Q: A histidine on the Tyr recombinase domain of Listeria monocytogenes serotype 4b XerD meets two loops of a designed nanobody, CDR2 and CDR3.

The target is: GLPKVLNLDDVEKLLSSSDTSTPLGLRDQAMMEILYATGLRVTELVSLKMDDLHLHMGFIQTIGKGDKERIIPLGKTATTVLEKYLEEARPKLRRPKYRNDFVFLNHHGQGLTRQGFWKILKGIAKESGIEKPITPHTLRHSFATHLLENGADLRSVQELLGHADISTTQIYTHVTKLRLKDVYK

The starting binder is: ELQLVESGGGLVQAGGSLTVSCAASGRTISNRSMGWSRQAPGKERELVAVITTAGNTFYADTVKGRFTISRDNAKNTLYLQMNSLKPEDTAMYYCAASRVPGSLFSYWGQGTQVTVSG

Structure prediction before any mutation:
């Protein structure tokens, strides 16, 4: 069909194509890895605040549909990339004029809009030779398909895709233990 | 450079209470996530409590309901109130701080020993 999901190679290009020698490139890499690993909506991603991050416990929080809080576990790859952005890039993007708590910042030090994210993604796709139009639906589906083809558990991926309204009674003990070991080595 | 120094450890009988403190110097703690971890002999380090910059708290199941983490930004100090102590709580207790809100813990103290007898 005409609107197709991205194939395996295209997903890998999106995840790896950003120039990580620059602050904006590190940001873009982190945004893609978080979306890939978590199935977040773009609105959730760009709205993420510093106090929503709990990398020391291995998860992030977000407010989903209907103002319901979600706890989303974060794997080692996504944690590592996000920590590098926070340590090496975000301080260079902050501006004293804009004192805000958004995780992902534009060149001016402001939080990204949904529209700003899509402009960035279109640029990455064009540089990578991806000519298909990319929509929120096709992006999330393409990442989910890539996870499945790389061995992710089908039920875990279905839960990721279907978590619009899941009420979260936070359960973080086993995830915290694993993340502490990864962090503290 | 941020330095963390724990104090207040000691010997306490099972069922008792103890408060450990972590004095921070060199930099403020107000914009950091803070936490307490513990390590018992022969065991891996375990995160027991976290407090965020917004004041939200998180606890390991093993201490939930018995331990309370708190911070006093004006005194640049973190606290752990431990009630209903058990011999299993015997450990070296470490204070930890993130570099920025929510990031991995990058600063650690040298620890204070808590020993629960009985």
């Amino acid at each position: 069909g005409l609107p197709k999901v991205l194939n395996l190679d295209d997903v890998e290009k999106l995840l790896s194509s950003s120039d990580t020698s620059t602050p904006l490139g590190l940001r873009d890499q982190a945004m893609m890895e978080i979306l890939y690993a978590t199935g977040l909506r773009v609105t959730e991603l760009v709205s993420l605040k510093m106090d929503d991050l709990h990398l020391h416990m291995g998860f992030i929080q977000t407010i989903g549909k209907g103002d319901k809080e979600r706890i989303i576990p974060l794997g080692k790859t996504a944690t590592t990339v996000l920590e590098k952005y926070l340590e090496e890039a975000r301080p260079k993007l902050r501006r004293p004029k804009y004192r805000n708590d958004f995780v992902f910042l534009n060149h001016h030090g402001q939080g990204l809009t949904r529209q700003g994210f899509w402009k960035i993604l279109k640029g990455i796709a064009k540089e990578s030779g991806i000519e298909k139009p990319i929509t929120p639906h096709t992006l999330r589906h393409s990442f989910a398909t890539h996870l499945l083809e790389n061995g992710a558990d089908l039920r875990s991926v279905q839960e990721l895709l279907g978590h619009a309204d899941i009420s979260t009674t936070q359960i973080y003990t086993h995830v915290t233990k694993l993340r502490l070991k990864d962090v503290y080595k | 450079e941020l330095q963390l120094v724990e104090s207040g450890g000691g010997l306490v009988q099972a069922g008792g209470s103890l408060t450990v403190s972590c004095a921070a110097s060199g930099r403020t703690i107000s914009n950091r996530s803070m936490g307490w971890s513990r390590q018992a002999p022969g065991k891996e380090r375990e995160l027991v409590a976290v407090i965020t910059t917004a004041g939200n708290t998180f606890y390991a199941d093993t201490v939930k309901g018995r331990f309370t983490i708190s911070r006093d930004n004006a005194k640049n100090t973190l606290y752990l109130q431990m009630n209903s102590l058990k011999p299993e709580d015997t450990a070296m207790y470490y204070c930890a701080a993130s570099r920025v809100p929510g990031s991995l813990f990058s600063y650690w103290g040298q620890g204070t020993q808590v020993t629960v007898s009985g």

Numbering is sequential along each chain, with no antibody scheme. How are mutants of the binder judged?

A: The interfaces are predicted structures, and the binding changes are computed from them rather than measured. Each mutant is built on, and compared with, the current lead.

Q: Binder A54, in CDR2, grazes target D51. Gain, loss or no change from A54F?

A: A predicted loss. The ring rests against target D51, but binder T53 loses its hydrogen bond to that aspartate. Trading a polar partner for a greasy one probably suits a carboxylate poorly.

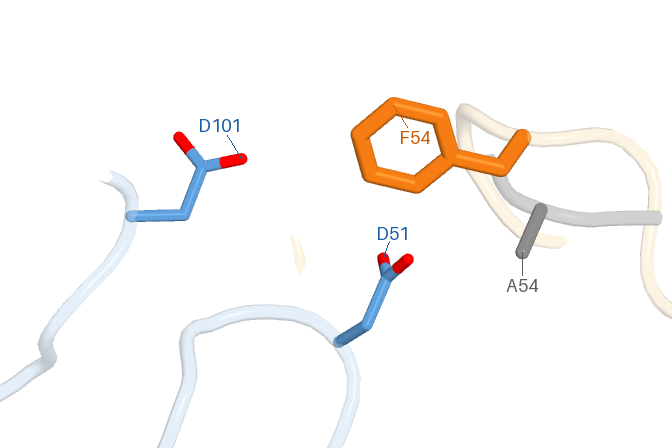
A54F near target D51 and D101, with the old side chain gray, the new one orange and target residues blue. These views use one predicted model apiece and draw its polar contacts as dashes; some don't hold up in repeat predictions, and the text doesn't count them.

Q: Binder N56, also in CDR2, has no lasting contact with the target. What is the expected outcome of N56R?

A: Likely a slight improvement, making this the current lead. The arginine hydrogen-bonds to target Q61 and forms a salt bridge with target E69, apparently reaching partners too distant for asparagine.

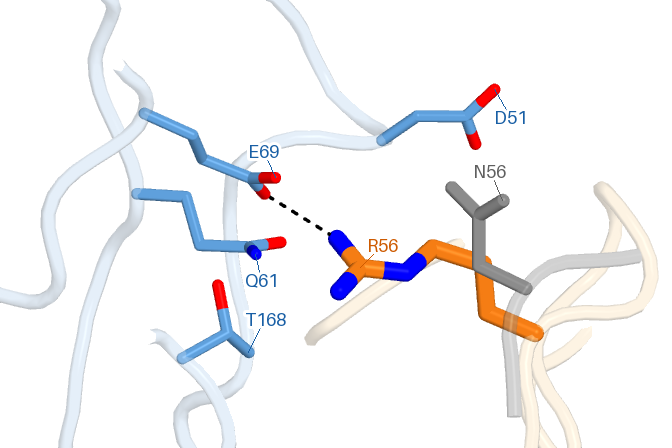
N56R with target D51, Q61, E69 and T168.

Q: Binder R99, in CDR3, only brushes target E87. Is R99A positive, negative or null for affinity?

A: Negative, most likely. Alanine makes no steady contact. The arginine forms a salt bridge with target E87 in the starting model, so its charge may help even when contact is light.

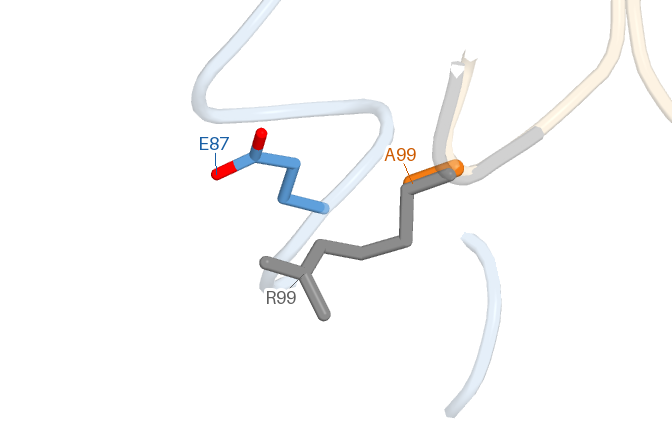
R99A beside target E87.

Q: Binder S103, in CDR3, hydrogen-bonds through its backbone to target H56. In the model, does S103Q tighten or loosen the complex?

A: It loosens the modelled complex greatly, and no reliable pose emerges. Perhaps the loop has no room for a longer side chain here.

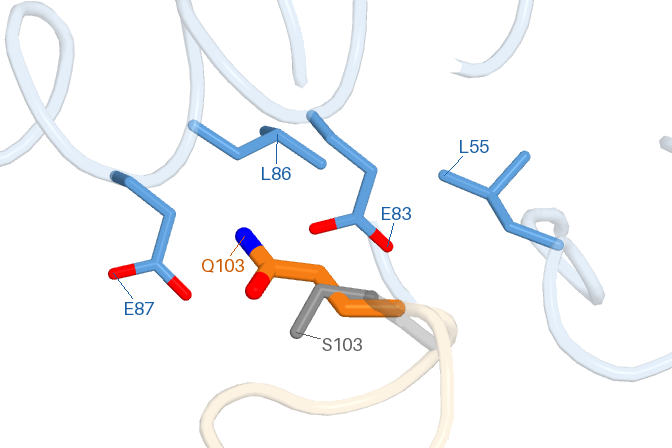
S103Q with target L55, E83, L86 and E87.

Q: Binder L104, in CDR3, lies against target L55, T79 and E83, with a backbone hydrogen bond to that glutamate. Is L104H expected to increase affinity?

A: No; a decrease is expected. Histidine keeps those contacts, touches target V183, and adds hydrogen bonds to target E83 and the backbone of target L55. The contacts don't explain the loss.

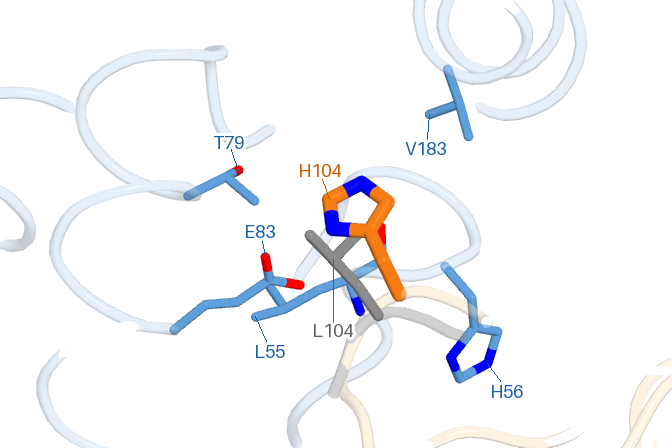
L104H among target L55, H56, T79, E83 and V183.

Q: Binder F58, in CDR2, rests on target H54, M57 and F59. Where does F58E land relative to the current lead?

A: Far below it in predicted binding, with no dependable placement on the target. The likely cost is putting a charge where a ring covered a largely nonpolar patch.

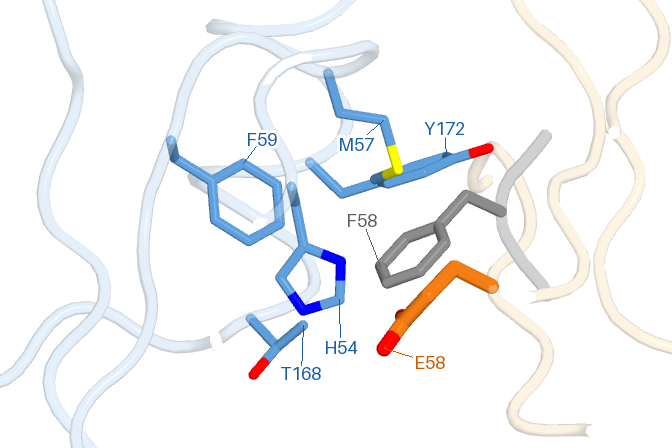
F58E with target H54, M57, F59 and Y172.

Q: Binder S33, in CDR1, just reaches target H56. Gain, loss or no change from S33H?

A: A computed loss. The new ring meets target D51 and H56 and hydrogen-bonds to the backbone of target L53, while binder L104 leaves target T79. Its bulk may disturb the surrounding fit.

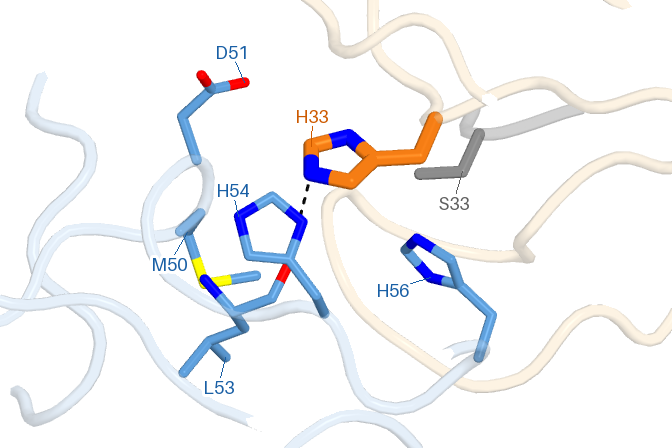
S33H near target D51, L53, H54 and H56.

Q: Back to binder L104, against target L55, T79 and E83. What is the expected outcome of L104S?

A: Binding is likely slightly impaired. Serine keeps the backbone hydrogen bond to target E83 and adds one from its side chain, which may partly offset the lost leucine packing. Binder P101 also loses touch with target M50.

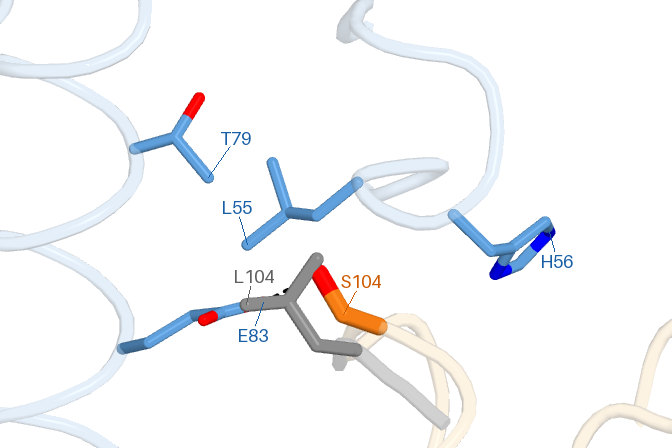
L104S with target L55, H56, T79 and E83.

Q: And S33L, replacing the serine that grazes target H56: positive, negative or null?

A: Strongly negative, most likely, and the model cannot place the binder with confidence. Together with S33H, this suggests that bulk fits badly here, especially nonpolar bulk.

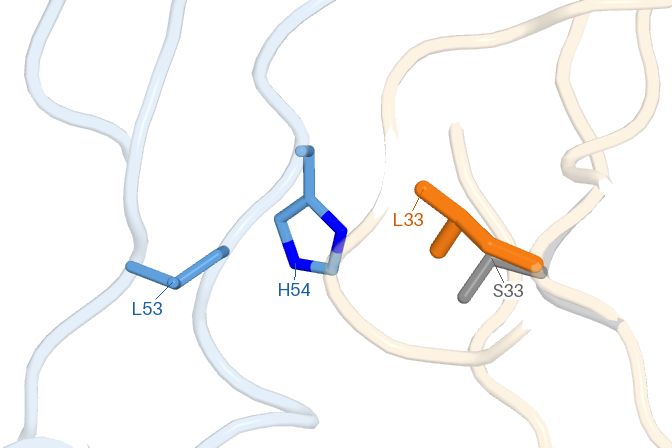
S33L near target L53 and H54, with the old binder laid onto the new pose.

Q: L104R replaces the leucine touching target L55, T79 and E83. Does it tighten or loosen the modelled complex?

A: It tightens it in the model, so N56R+L104R becomes the current lead. Arginine preserves the packing and backbone hydrogen bond, adding a salt bridge to target E83 and a hydrogen bond to target T80. Binder V100 also settles against target L86 and E87. Arginine's long stem probably stands in for leucine, while its tip supplies a charge that serine lacks and histidine seldom carries.

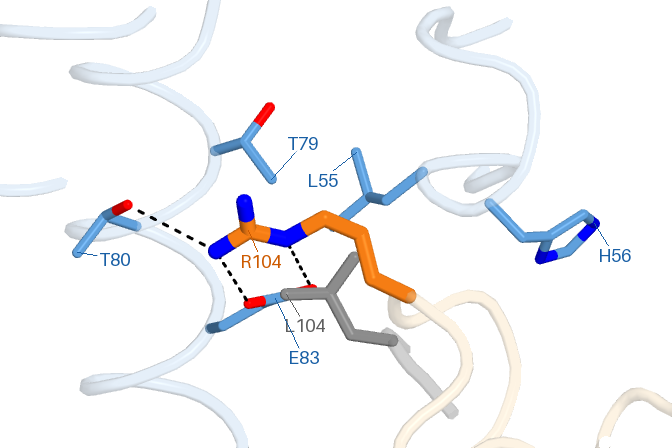
L104R with target L55, T79, T80 and E83.

Q: Binder V50, in CDR2, sits against target H56 and M57. Is V50H expected to increase affinity?

A: No; a decrease is expected. Histidine hydrogen-bonds to target H54 and H56, but the binder moves. Its R56 loses the bond to target Q61, its F58 leaves target M57, and its framework E44 approaches the like-charged target D165. Those costs seem to outweigh the new bonds.

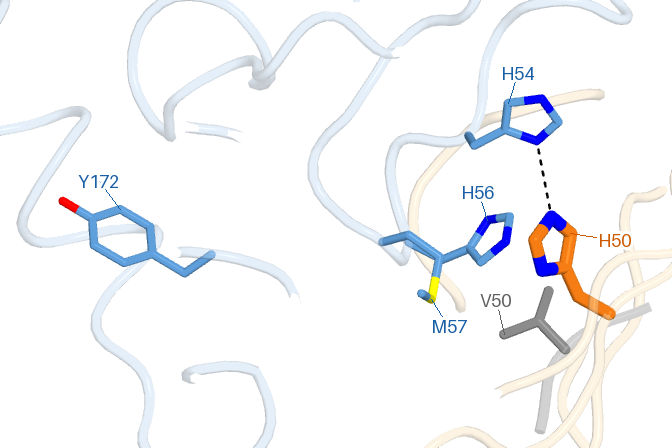
V50H with target H54, H56, M57 and Y172.

Q: Binder F105, in CDR3, leans on target H56. Where does F105S land?

A: Far below the current lead in the predictions, with no trustworthy pose. Serine presumably cannot replace the broad surface that phenylalanine offers the histidine.

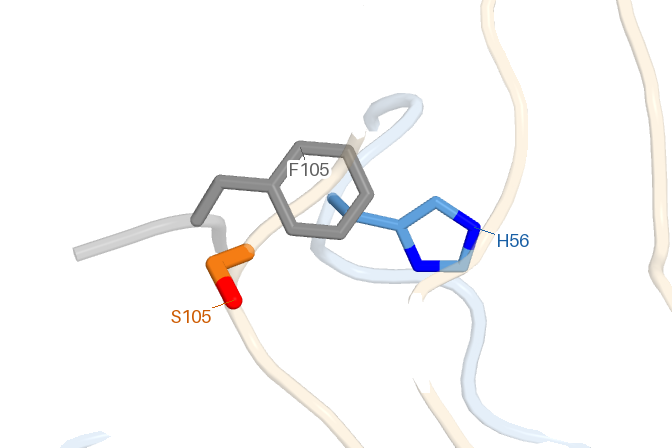
F105S beside target H56.

Q: Binder F58 now contacts target H54 and M57. Gain, loss or no change from F58M?

A: A slight predicted loss. Methionine keeps both contacts, but the pose changes, parting binder V50 from target M57 and breaking the backbone bond from binder S103 to target H56. A flexible nonpolar chain seems to do most of the ring's job, unlike glutamate.

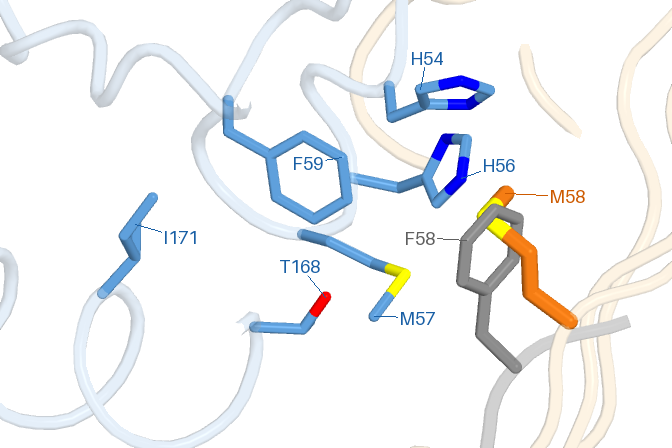
F58M among target H54, H56, M57 and F59.

Q: Binder G102, in CDR3, makes a backbone-to-backbone hydrogen bond with target L55. What is the expected outcome of G102L?

A: Binding is likely severely impaired, and no convincing complex forms in the model. Having no side chain probably lets glycine turn the loop and bring the backbones together.

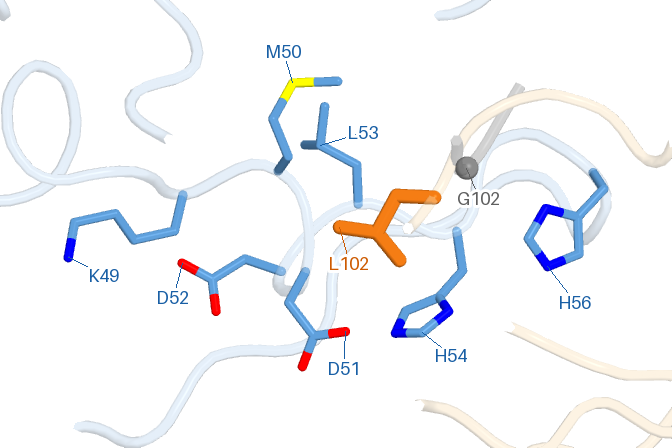
G102L near target M50, D51, L53, H54 and H56.

Q: Its neighbour, binder P101, touches target M50. Is P101V positive, negative or null?

A: Strongly negative, most likely. Valine still touches target M50, so that contact doesn't explain the drop. The binder shifts, hinting that proline's rigidity holds the loop in shape.

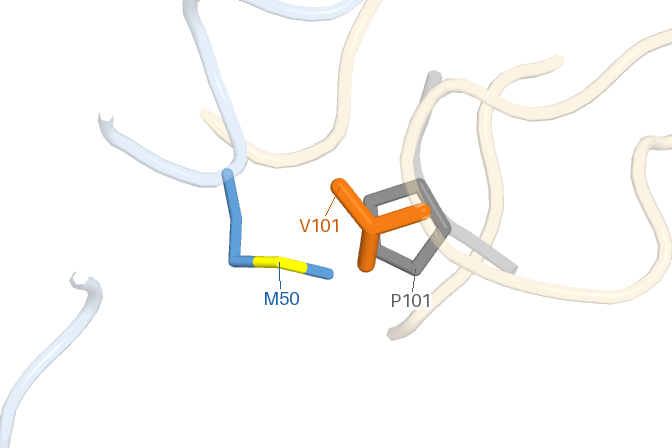
P101V beside target M50.

Q: Binder Y59, in CDR2, skims target Y172. Does Y59V tighten or loosen the complex?

A: Neither; modelled binding is about the same, and the current lead stays. Valine has no stable contact, and the binder repositions, with its T52 and R56 engaging target D51. The tyrosine appears to contribute little.

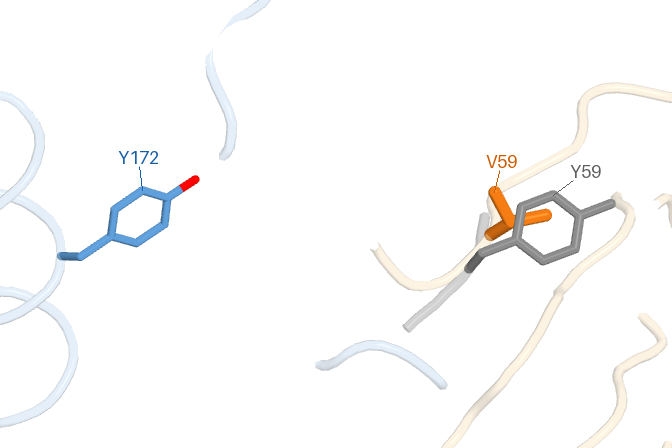
Y59V beside target Y172.

Q: Binder V100, in CDR3, nestles against target L86 and E87. Is V100I expected to increase affinity?

A: No; a decrease is expected. Isoleucine retains only target L86, and binder P101 comes away from target M50. Even one extra carbon may unseat this stretch of loop.

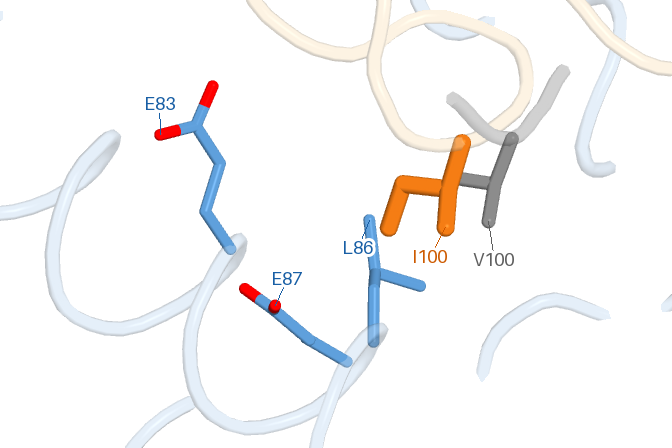
V100I with target E83, L86 and E87.

Q: Binder S33 still makes only glancing contact with target H56. Where does S33D land?

A: Above the current lead in predicted binding, so it is carried forward. Aspartate presses against target H56 and hydrogen-bonds to it, although that histidine loses its contact with binder V50 and its bond to the binder's S103 backbone. A short hydrogen-bond acceptor seems to fit where histidine and leucine do not.

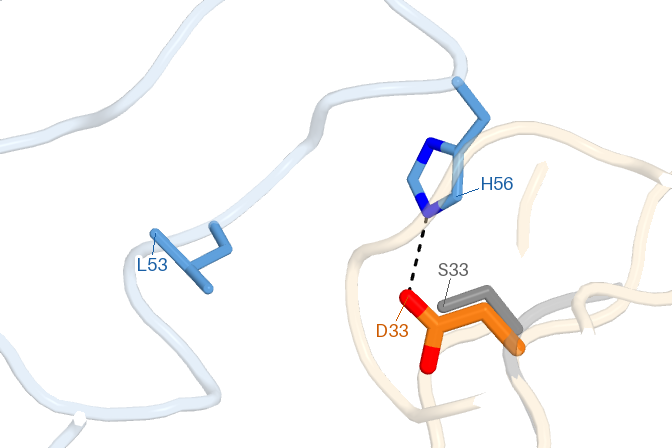
S33D with target L53 and H56.

Q: Which design is best overall?

A: S33D+N56R+L104R, which is predicted to bind far better than the start and has a confidently modelled interface.

Its sequence is: ELQLVESGGGLVQAGGSLTVSCAASGRTISNRDMGWSRQAPGKERELVAVITTAGRTFYADTVKGRFTISRDNAKNTLYLQMNSLKPEDTAMYYCAASRVPGSRFSYWGQGTQVTVSG

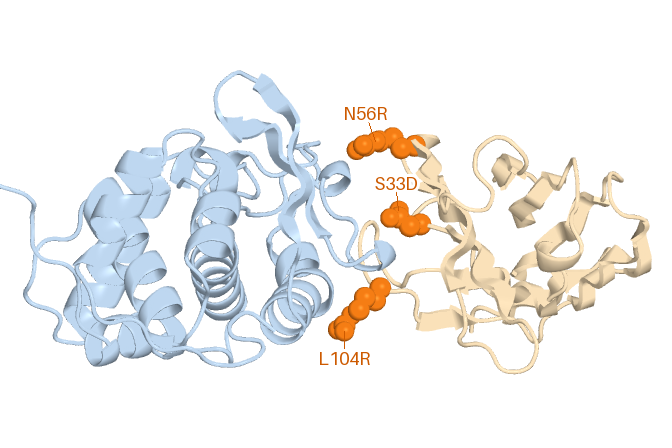
The whole final complex, target pale blue and binder pale orange, with side chains that differ from the start as orange spheres.

Q: What does this target want from a binder?

A: The predictions favor a closely fitted core with charged partners around it. Target H56 takes the binder's aromatic F105 and short, acidic D33. Target H54 and M57 call for a nonpolar side chain at binder position 58, with phenylalanine slightly ahead of methionine. Binder arginines at 56, 99 and 104 pair with target E69, E87 and E83, respectively.

They also favor keeping the binder's V100, P101, G102 and S103, which lay CDR3 along the target and bond its backbone to target L55. They disfavor enlarging those residues or replacing the proline, adding bulk at binder positions 33, 50 or 54, putting an acid at 58, and removing the ring at 105. New hydrogen bonds alone do not ensure a predicted gain: the mutations carried forward each give a charged side chain a complementary partner while preserving most of the existing fit.